The starting design was a 64-residue minibinder set against a chalcone isomerase domain-containing protein from Vibrio. The target sequence shown may be just one domain of that protein.

Target: MLTCGISYISMLKAAVPVELVASRWHDWPIVGQATLSWILFDIYTAQLRTPTGQYQESQDISPHPMALEITYLRAISRQELIEATQNQWRKLGIASTISQAGLANLQQIFPNILSGDRLVYVSDGKDGEFFFYRQQEDERSIGKISDEAFNDAFLSIWLSPQTEYLMLRNQLIGVNRQ

Starting design: MSELVKEYLRLRKELEDLAFTVPFLSQPTEEEKQTPEWKEVFRKADELMEQMKIVAEKYKKENQ

Predicted starting complex, target first:
């Protein structure tokens, strides 16, 4: 702790509370977790973390910071990830201008997936960042998003009350656990 | 590779091919699950899973 953050102090005029400087999404409590299955295949497990360990349901999809961690159980190509995202955004009624820009960003960000890979989207409520772990390799930042419309649209795939993934949503946000 | 292992892999391939007859990662609503199209997908999937179970049980008995 005391040995880290060389650039934090020099880059910030306003003091960042110590707990926020030391706090990372890895340390956030788990709100819930679930497995996505497709035609009886388990495709991935998902975990939602927030700084409090709770997800506040509201009109706002991302009313607070959160991390959505996907651990894949199967290989998935970049193209398949893009197509799945596009399909979900279409079903959610995401405006075409938002989805077209979002898909263009994701084509630059998404990797081809191997079994055991993890993809993590960390949001501060407006902006976000993708982290990728090839199996047991170290974390890599693979893209930042400074676009609240994207942030909301992307998280809506799992967290919207209108999501196709309602059972997964309920497990992720901690409703009807067990 | 044993014949039971080959049969299991063939059945698994059929299940994967069946899955790709619908959009990747799509999740039917409860209403959609009642349509003839989705009922047939899940009926075939259940049948393939049962056949895979039988083959796996035979393999386990032969390799005790």
């Amino acid at each position: 702790m005391l040995t880290c953050g060389i650039s934090y102090i020099s880059m910030l005029k306003a003091a960042v509370p110590v707990e926020l400087v030391a706090s990372r999404w890895h340390d956030w409590p788990i709100v819930g977790q679930a497995t996505l299955s497709w035609i009886l295949f388990d495709i991935y497990t998902a975990q939602l973390r927030t700084p409090t360990g709770q997800y506040q349901e509201s009109q706002d999809i991302s009313p607070h910071p959160m991390a959505l961690e996907i651990t894949y159980l199967r290989a998935i190509s970049r193209q398949e990830l893009i197509e799945a995202t596009q399909n979900q955004w279409r079903k959610l009624g995401i405006a075409s201008t938002i989805s077209q820009a979002g898909l263009a960003n994701l084509q630059q960000i998404f990797p081809n997936i191997l079994s055991g890979d993890r993809l993590v989207y960390v949001s501060d409520g407006k902006d976000g960042e993708f982290f990728f772990y090839r199996q047991q390799e170290d974390e890599r930042s693979i893209g930042k998003i400074s676009d609240e419309a994207f942030n909301d649209a992307f998280l809506s795939i799992w967290l919207s009350p209108q999501t196709e993934y309602l059972m997964l949503r309920n497990q992720l946000i901690g409703v009807n656990r067990q | 590779m044993s014949e039971l292992v080959k049969e299991y892999l063939r059945l698994r391939k059929e299940l994967e091919d069946l899955a790709f007859t619908v959009p990747f990662l799509s999740q039917p609503t409860e209403e959609e699950k009642q349509t003839p199209e989705w009922k047939e997908v899940f009926r075939k999937a259940d049948e393939l899973m049962e056949q895979m179970k039988i083959v796996a049980e035979k393999y386990k008995k032969e390799n005790q």

All structures here were computed rather than measured, as was each verdict on whether a replacement strengthened, weakened or maintained binding.

The binder met the target with two helices and a loop. From helix 1, L15, E16 and A19 gathered around target F41, and E16 formed a salt bridge with target R74. In the loop, V22, F24 and L25 lay against target W38, while Q27 reached target E164 and Y165. Helix 3 covered target I39 and L40.

## Variant 1: V22->N

V22->N was predicted to reduce affinity. In the binder's loop, valine had rested against target W38. Asparagine is similar in size but polar, so it may have been a poorer partner for that ring, though its contacts could not be modelled reliably.

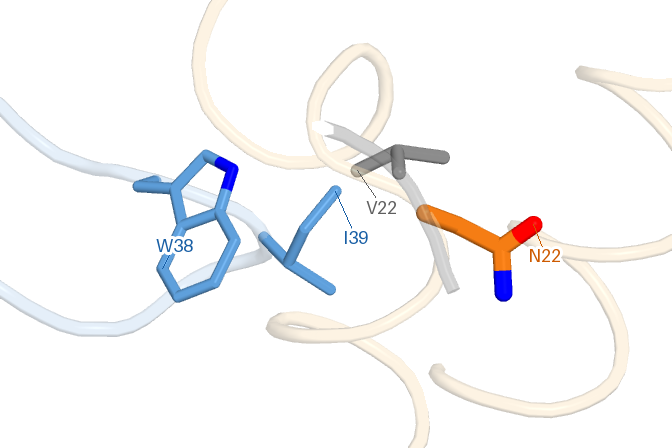
V22->N overlaid on the earlier pose, with the old side chain in gray, the new one in orange and target W38 and I39 in blue. Each close-up shows one of several predicted models, with close polar atoms joined by dashes; the text goes by what most predictions agree on, which may be fewer bonds.

## Variant 2: D46->F

With D46->F in place, the current lead, still the starting design, remained the better predicted binder. This helix 3 aspartate had only grazed target L40. Phenylalanine could in principle pack against a leucine, but the variant had no dependable pose, leaving the decline unexplained.

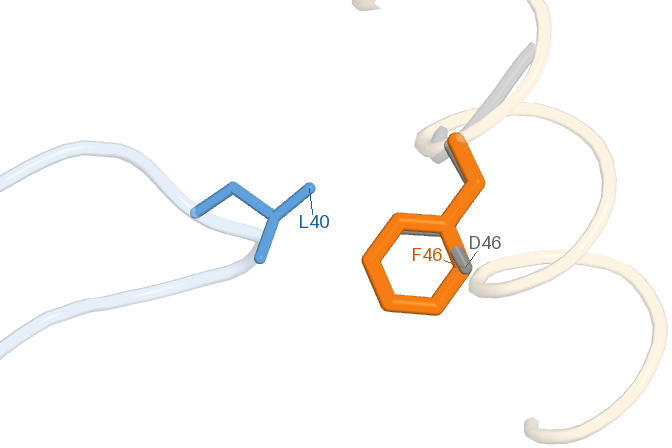
D46->F overlaid on the earlier pose, beside target L40.

## Variant 3: F24->E

By the model's reckoning, F24->E made a weaker binder than the current lead. The loop phenylalanine had touched target W38, I76, E80 and A84. The glutamate's placement was uncertain, but a negative charge would probably sit poorly in a largely nonpolar patch with an acidic neighbor.

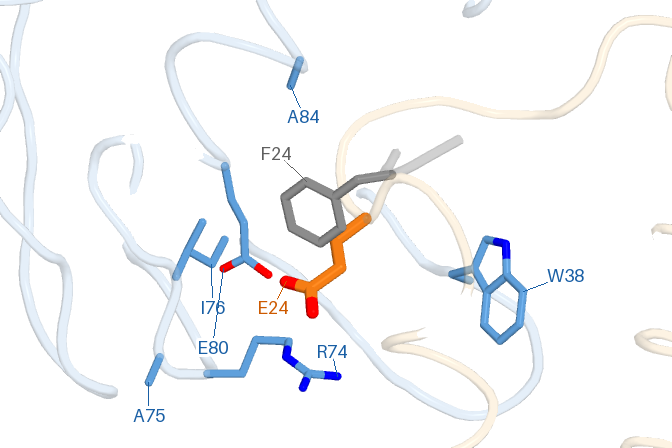
F24->E with target W38, R74, A75, I76, E80 and A84.

## Variant 4: L15->A, E16->D, A19->L and A45->V

After L15->A, E16->D, A19->L and A45->V, the complex was expected to form less readily. The first three positions, on helix 1, had all met target F41, while A45 on helix 3 met target L40.

Shortening binder L15 and E16 could have cost packing and the salt bridge to target R74, and enlarging the alanines could have caused crowding. With no trustworthy pose and four simultaneous replacements, none could be singled out.

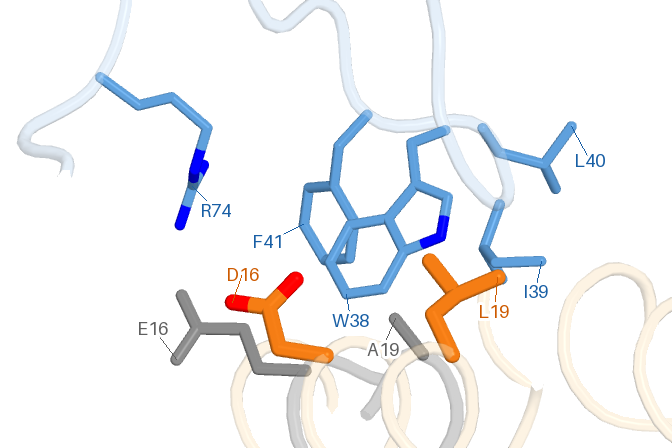
A19->L and E16->D overlaid on the earlier pose, with target W38, I39, L40, F41 and R74.

## Variant 5: S26->A

The prediction for S26->A was lower affinity. The loop serine had made only glancing contact with target W38, K91 and E164. Alanine lacks its hydroxyl, so a polar group may be useful here, although the variant's structure was too uncertain to show why.

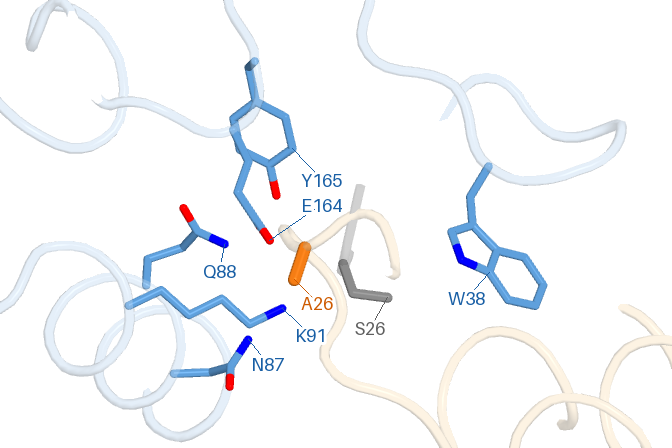
S26->A with target W38, N87, Q88, K91, E164 and Y165.

## Variant 6: L25->K

L25->K left the current lead ahead in computed binding. This loop leucine had nestled among target L36, W38, I43 and A84, with its backbone hydrogen-bonded to target Y165. Lysine could not be placed with confidence, but burying its charge among those nonpolar groups would likely be costly.

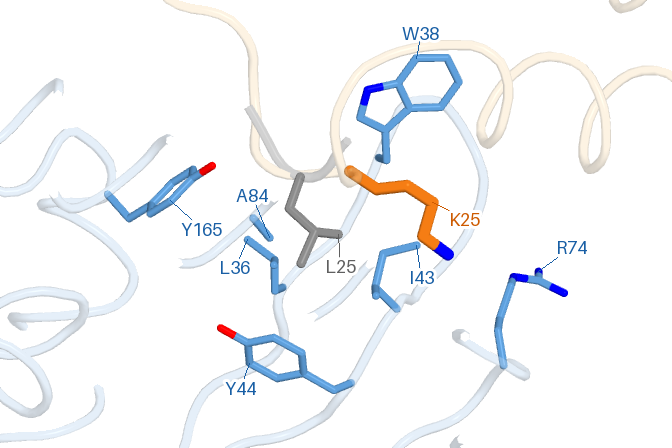
L25->K among target residues including L36, W38, I43, A84 and Y165.

## Variant 7: Q27->S

The model rated Q27->S a weaker binder than the current lead. The loop glutamine had lain against target L36, E164 and Y165, hydrogen-bonding to the backbone of target S37 and, through its own backbone, to E164. Serine may have been too short to keep that arrangement, though no reliable pose emerged to check this.

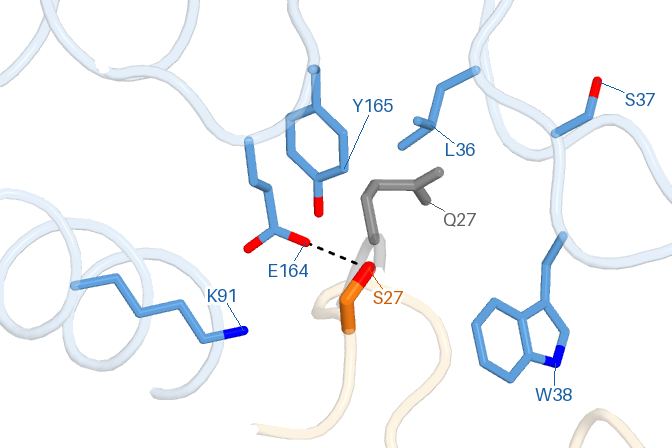
Q27->S with target L36, S37, W38, K91, E164 and Y165.

## Variant 8: T21->S

With T21->S, the complex was predicted to form less readily. This loop threonine had no lasting contact with the target, and the variant's placement was unresolved. The contacts did not explain why losing a methyl group mattered.

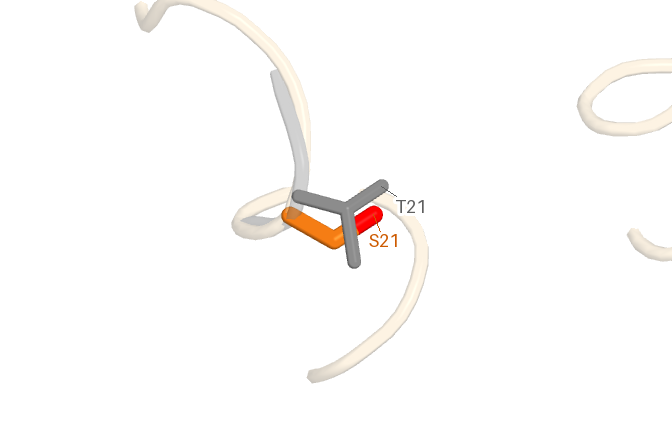
T21->S overlaid on the earlier pose, with no target residue near enough to draw.

## Variant 9: R12->W

R12->W was computed to be affinity-neutral. The helix 1 arginine had just brushed target F41. Tryptophan offered an aromatic surface, but there was no convincing pose to show the rings meeting. The starting design remained the current lead.

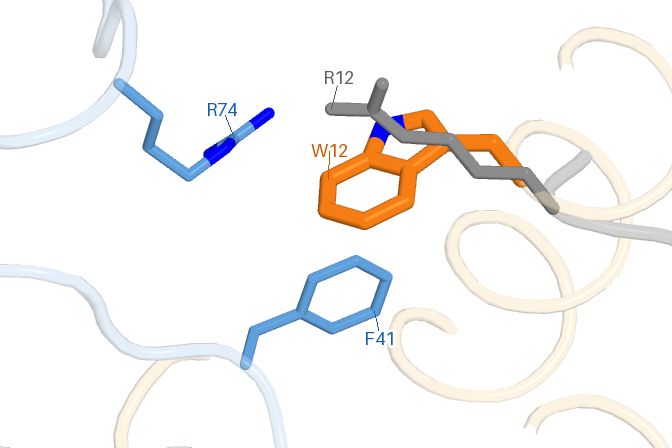
R12->W near target F41 and R74.

## Variant 10: S26->N

With S26->N, the variant outperformed the current lead in predicted binding. Where serine had hardly engaged, asparagine settled against A84, N87 and Q88 on a target helix. It hydrogen-bonded to the backbones of target A84 and Q88 and to the Q88 side chain. An amide reaches farther than a hydroxyl and can both donate and accept hydrogen bonds, which plausibly suited this polar surface.

The whole pose shifted too. Binder L15 picked up target I39 and L40, and binder A19 traded packing against target W38 for a backbone hydrogen bond to it. Binder F20 left target W38, and binder L25 left target L36. This variant became the current lead.

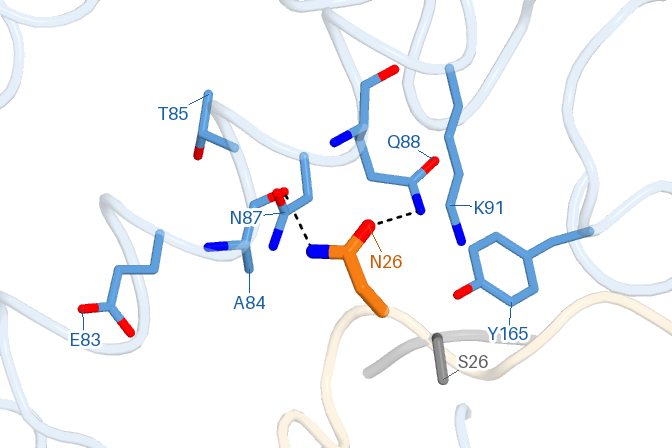
S26->N beside target residues including A84, N87 and Q88.

## Variant 11: V41->F

By the model's estimate, V41->F made a far stronger binder than the current lead. In the shifted pose, this helix 3 valine had no steady partner on the target. Phenylalanine reached target W38, suggesting that its larger aromatic side chain filled a gap beside the tryptophan.

Binder A19 also gained contact with target I39. The hydrogen bond from binder N26 to target A84 disappeared, as did a salt bridge between binder E32 and target K91. The replacement was carried forward.

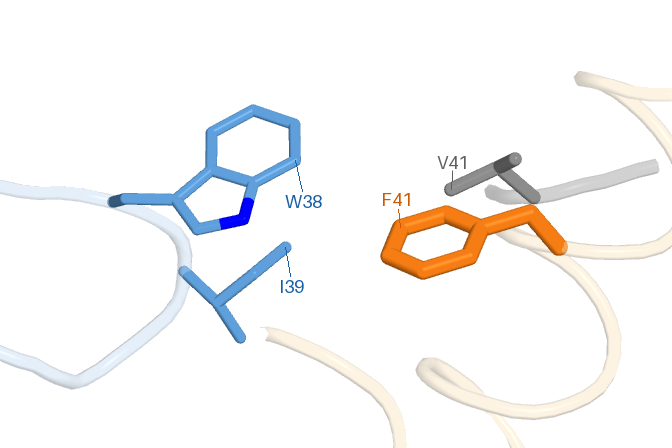
Binder V41->F with target W38 and I39.

## Variant 12: N26->L

After N26->L, the complex was expected to form far less readily. The loop asparagine had been touching target A84 and N87, whereas leucine touched N87 and Q88. That small difference hardly explained so large a drop. Together with the alanine result, however, it suggested that this position prefers a polar side chain. Asparagine stayed.

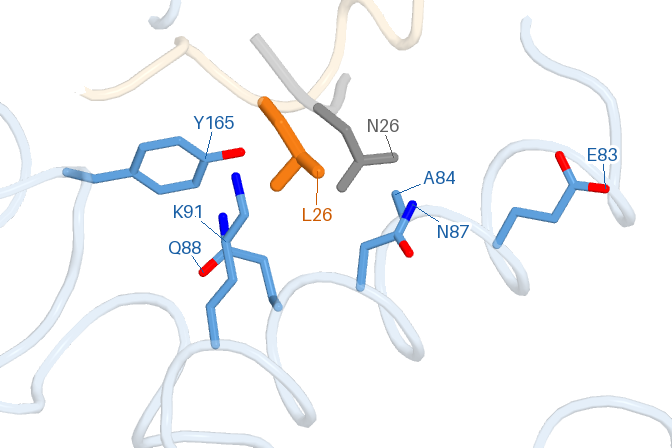
N26->L with target E83, A84, N87, Q88, K91 and Y165.

## Variant 13: P23->D

P23->D was predicted to enhance affinity. The loop proline had no persistent target contact in the current lead, while aspartate formed a hydrogen bond with target N87, whose amide is a natural donor for a carboxylate.

Removing proline may also have let the loop adjust. The backbone of binder L25 gained a hydrogen bond to target Q88, and binder N26 lost touch with target A84. On helix 3, binder F42 picked up target I39. This variant took over as the current lead.

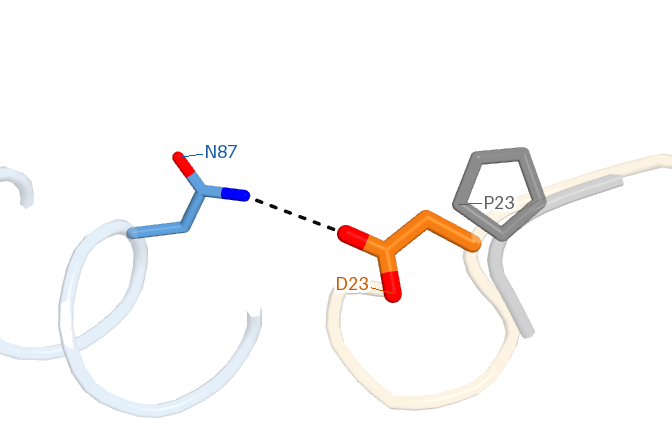
P23->D beside target N87.

## Variant 14: Q51->K

Q51->K roughly matched the current lead in modelled binding. Neither glutamine nor lysine held a contact with the target from this helix 3 position, which probably explains why the extra charge mattered so little. The replacement was not kept.

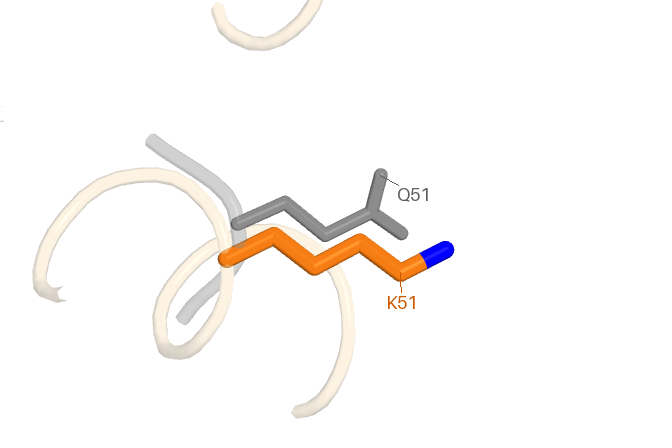
Q51->K, with no target residue close enough to draw.

## Variant 15: T21->S, F24->Y, Q27->P and T29->D

The model judged the combination of T21->S, F24->Y, Q27->P and T29->D a stronger binder than the current lead. All four lay in the binder's loop, where position 21 still made no steady target contact. Y24 kept an aromatic ring against target W38 and I43 but gave up I76 and E80, and binder L25 picked up E80.

Binder Q27 had contacted target S37, W38 and Y165. Proline instead rested on target E164 and made a backbone hydrogen bond to target K91. Binder D29 lost the threonine's contact with target E164, and the hydrogen bonds from binder D23 and L25 to target N87 and Q88 also went.

Proline may have stiffened the loop in a useful shape, but no single replacement could be credited. T21->S had been unfavorable alone in the starting design, so it was either outweighed or behaved differently here. All four were carried forward.

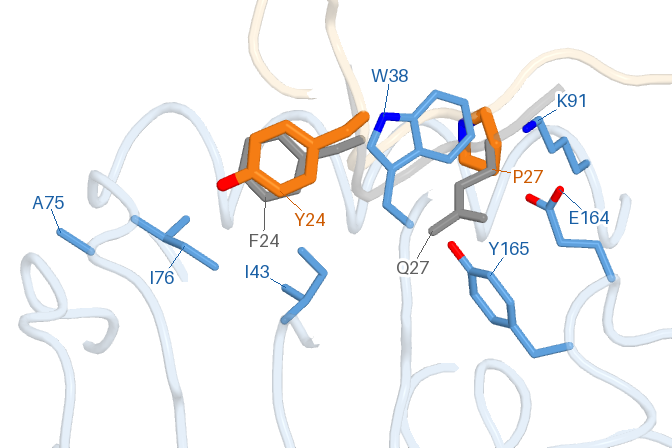
Q27->P and F24->Y with target residues including W38, I43, K91 and E164.

## Variant 16: L15->Y

With L15->Y, the complex was predicted to form far less readily. Both side chains touched target I39, L40 and F41 from helix 1, but contacts were lost elsewhere: binder P27 with target K91, binder F41 with target I39, and binder F42 with target W38. The bulkier tyrosine may have nudged the binder out of position. Leucine was retained.

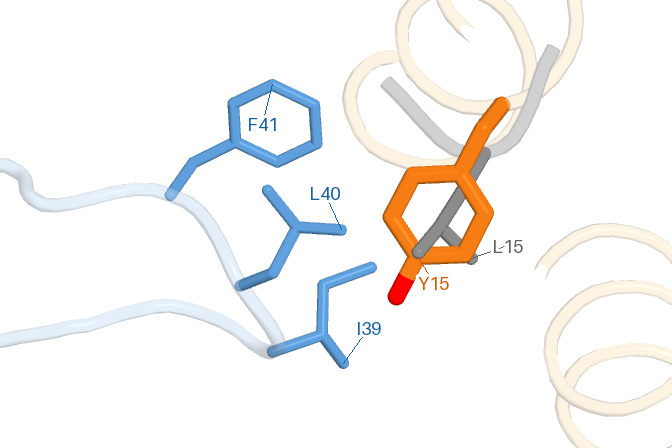
L15->Y against target I39, L40 and F41.

## The final design and what the target favors

The best design overall was variant 15, which carried T21->S, P23->D, F24->Y, S26->N, Q27->P, T29->D and V41->F. It was predicted to bind far better than the starting design, and its interface was modelled with confidence.

Final design: MSELVKEYLRLRKELEDLAFSVDYLNPPDEEEKQTPEWKEFFRKADELMEQMKIVAEKYKKENQ

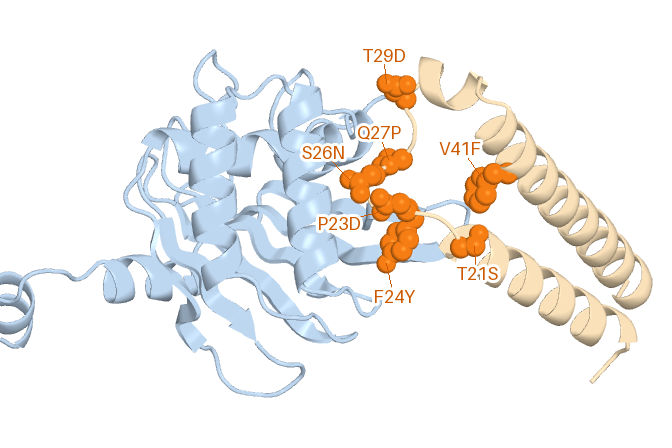
The final complex, with the target in pale blue, the binder in pale orange and side chains that differ from the start as orange spheres.

The predictions favor a binder that covers the target's hydrophobic stretch of W38, I39, L40 and F41. In the final design, binder V22, Y24, P28, W38, F41 and F42 surrounded the target's tryptophan, and phenylalanine at binder position 41 gave the largest predicted gain of any step. Binder L15, A19, F20 and M49 covered the rest of the stretch, with the acidic E16 pairing with target R74. Of those five, only L15 was replaced on its own, and leucine was strongly preferred to tyrosine.

In the binder's loop, the predictions favor an aromatic ring at 24 and a nonpolar side chain at 25, flanked by polar residues near target N87: aspartate at 23 and asparagine at 26. Proline at 27 has support only as part of a combination. They argue against glutamate at 24, lysine at 25, nonpolar side chains at 26 and extra bulk at 15, and, at least in the starting design, against asparagine at 22, serine at 27 and phenylalanine at 46.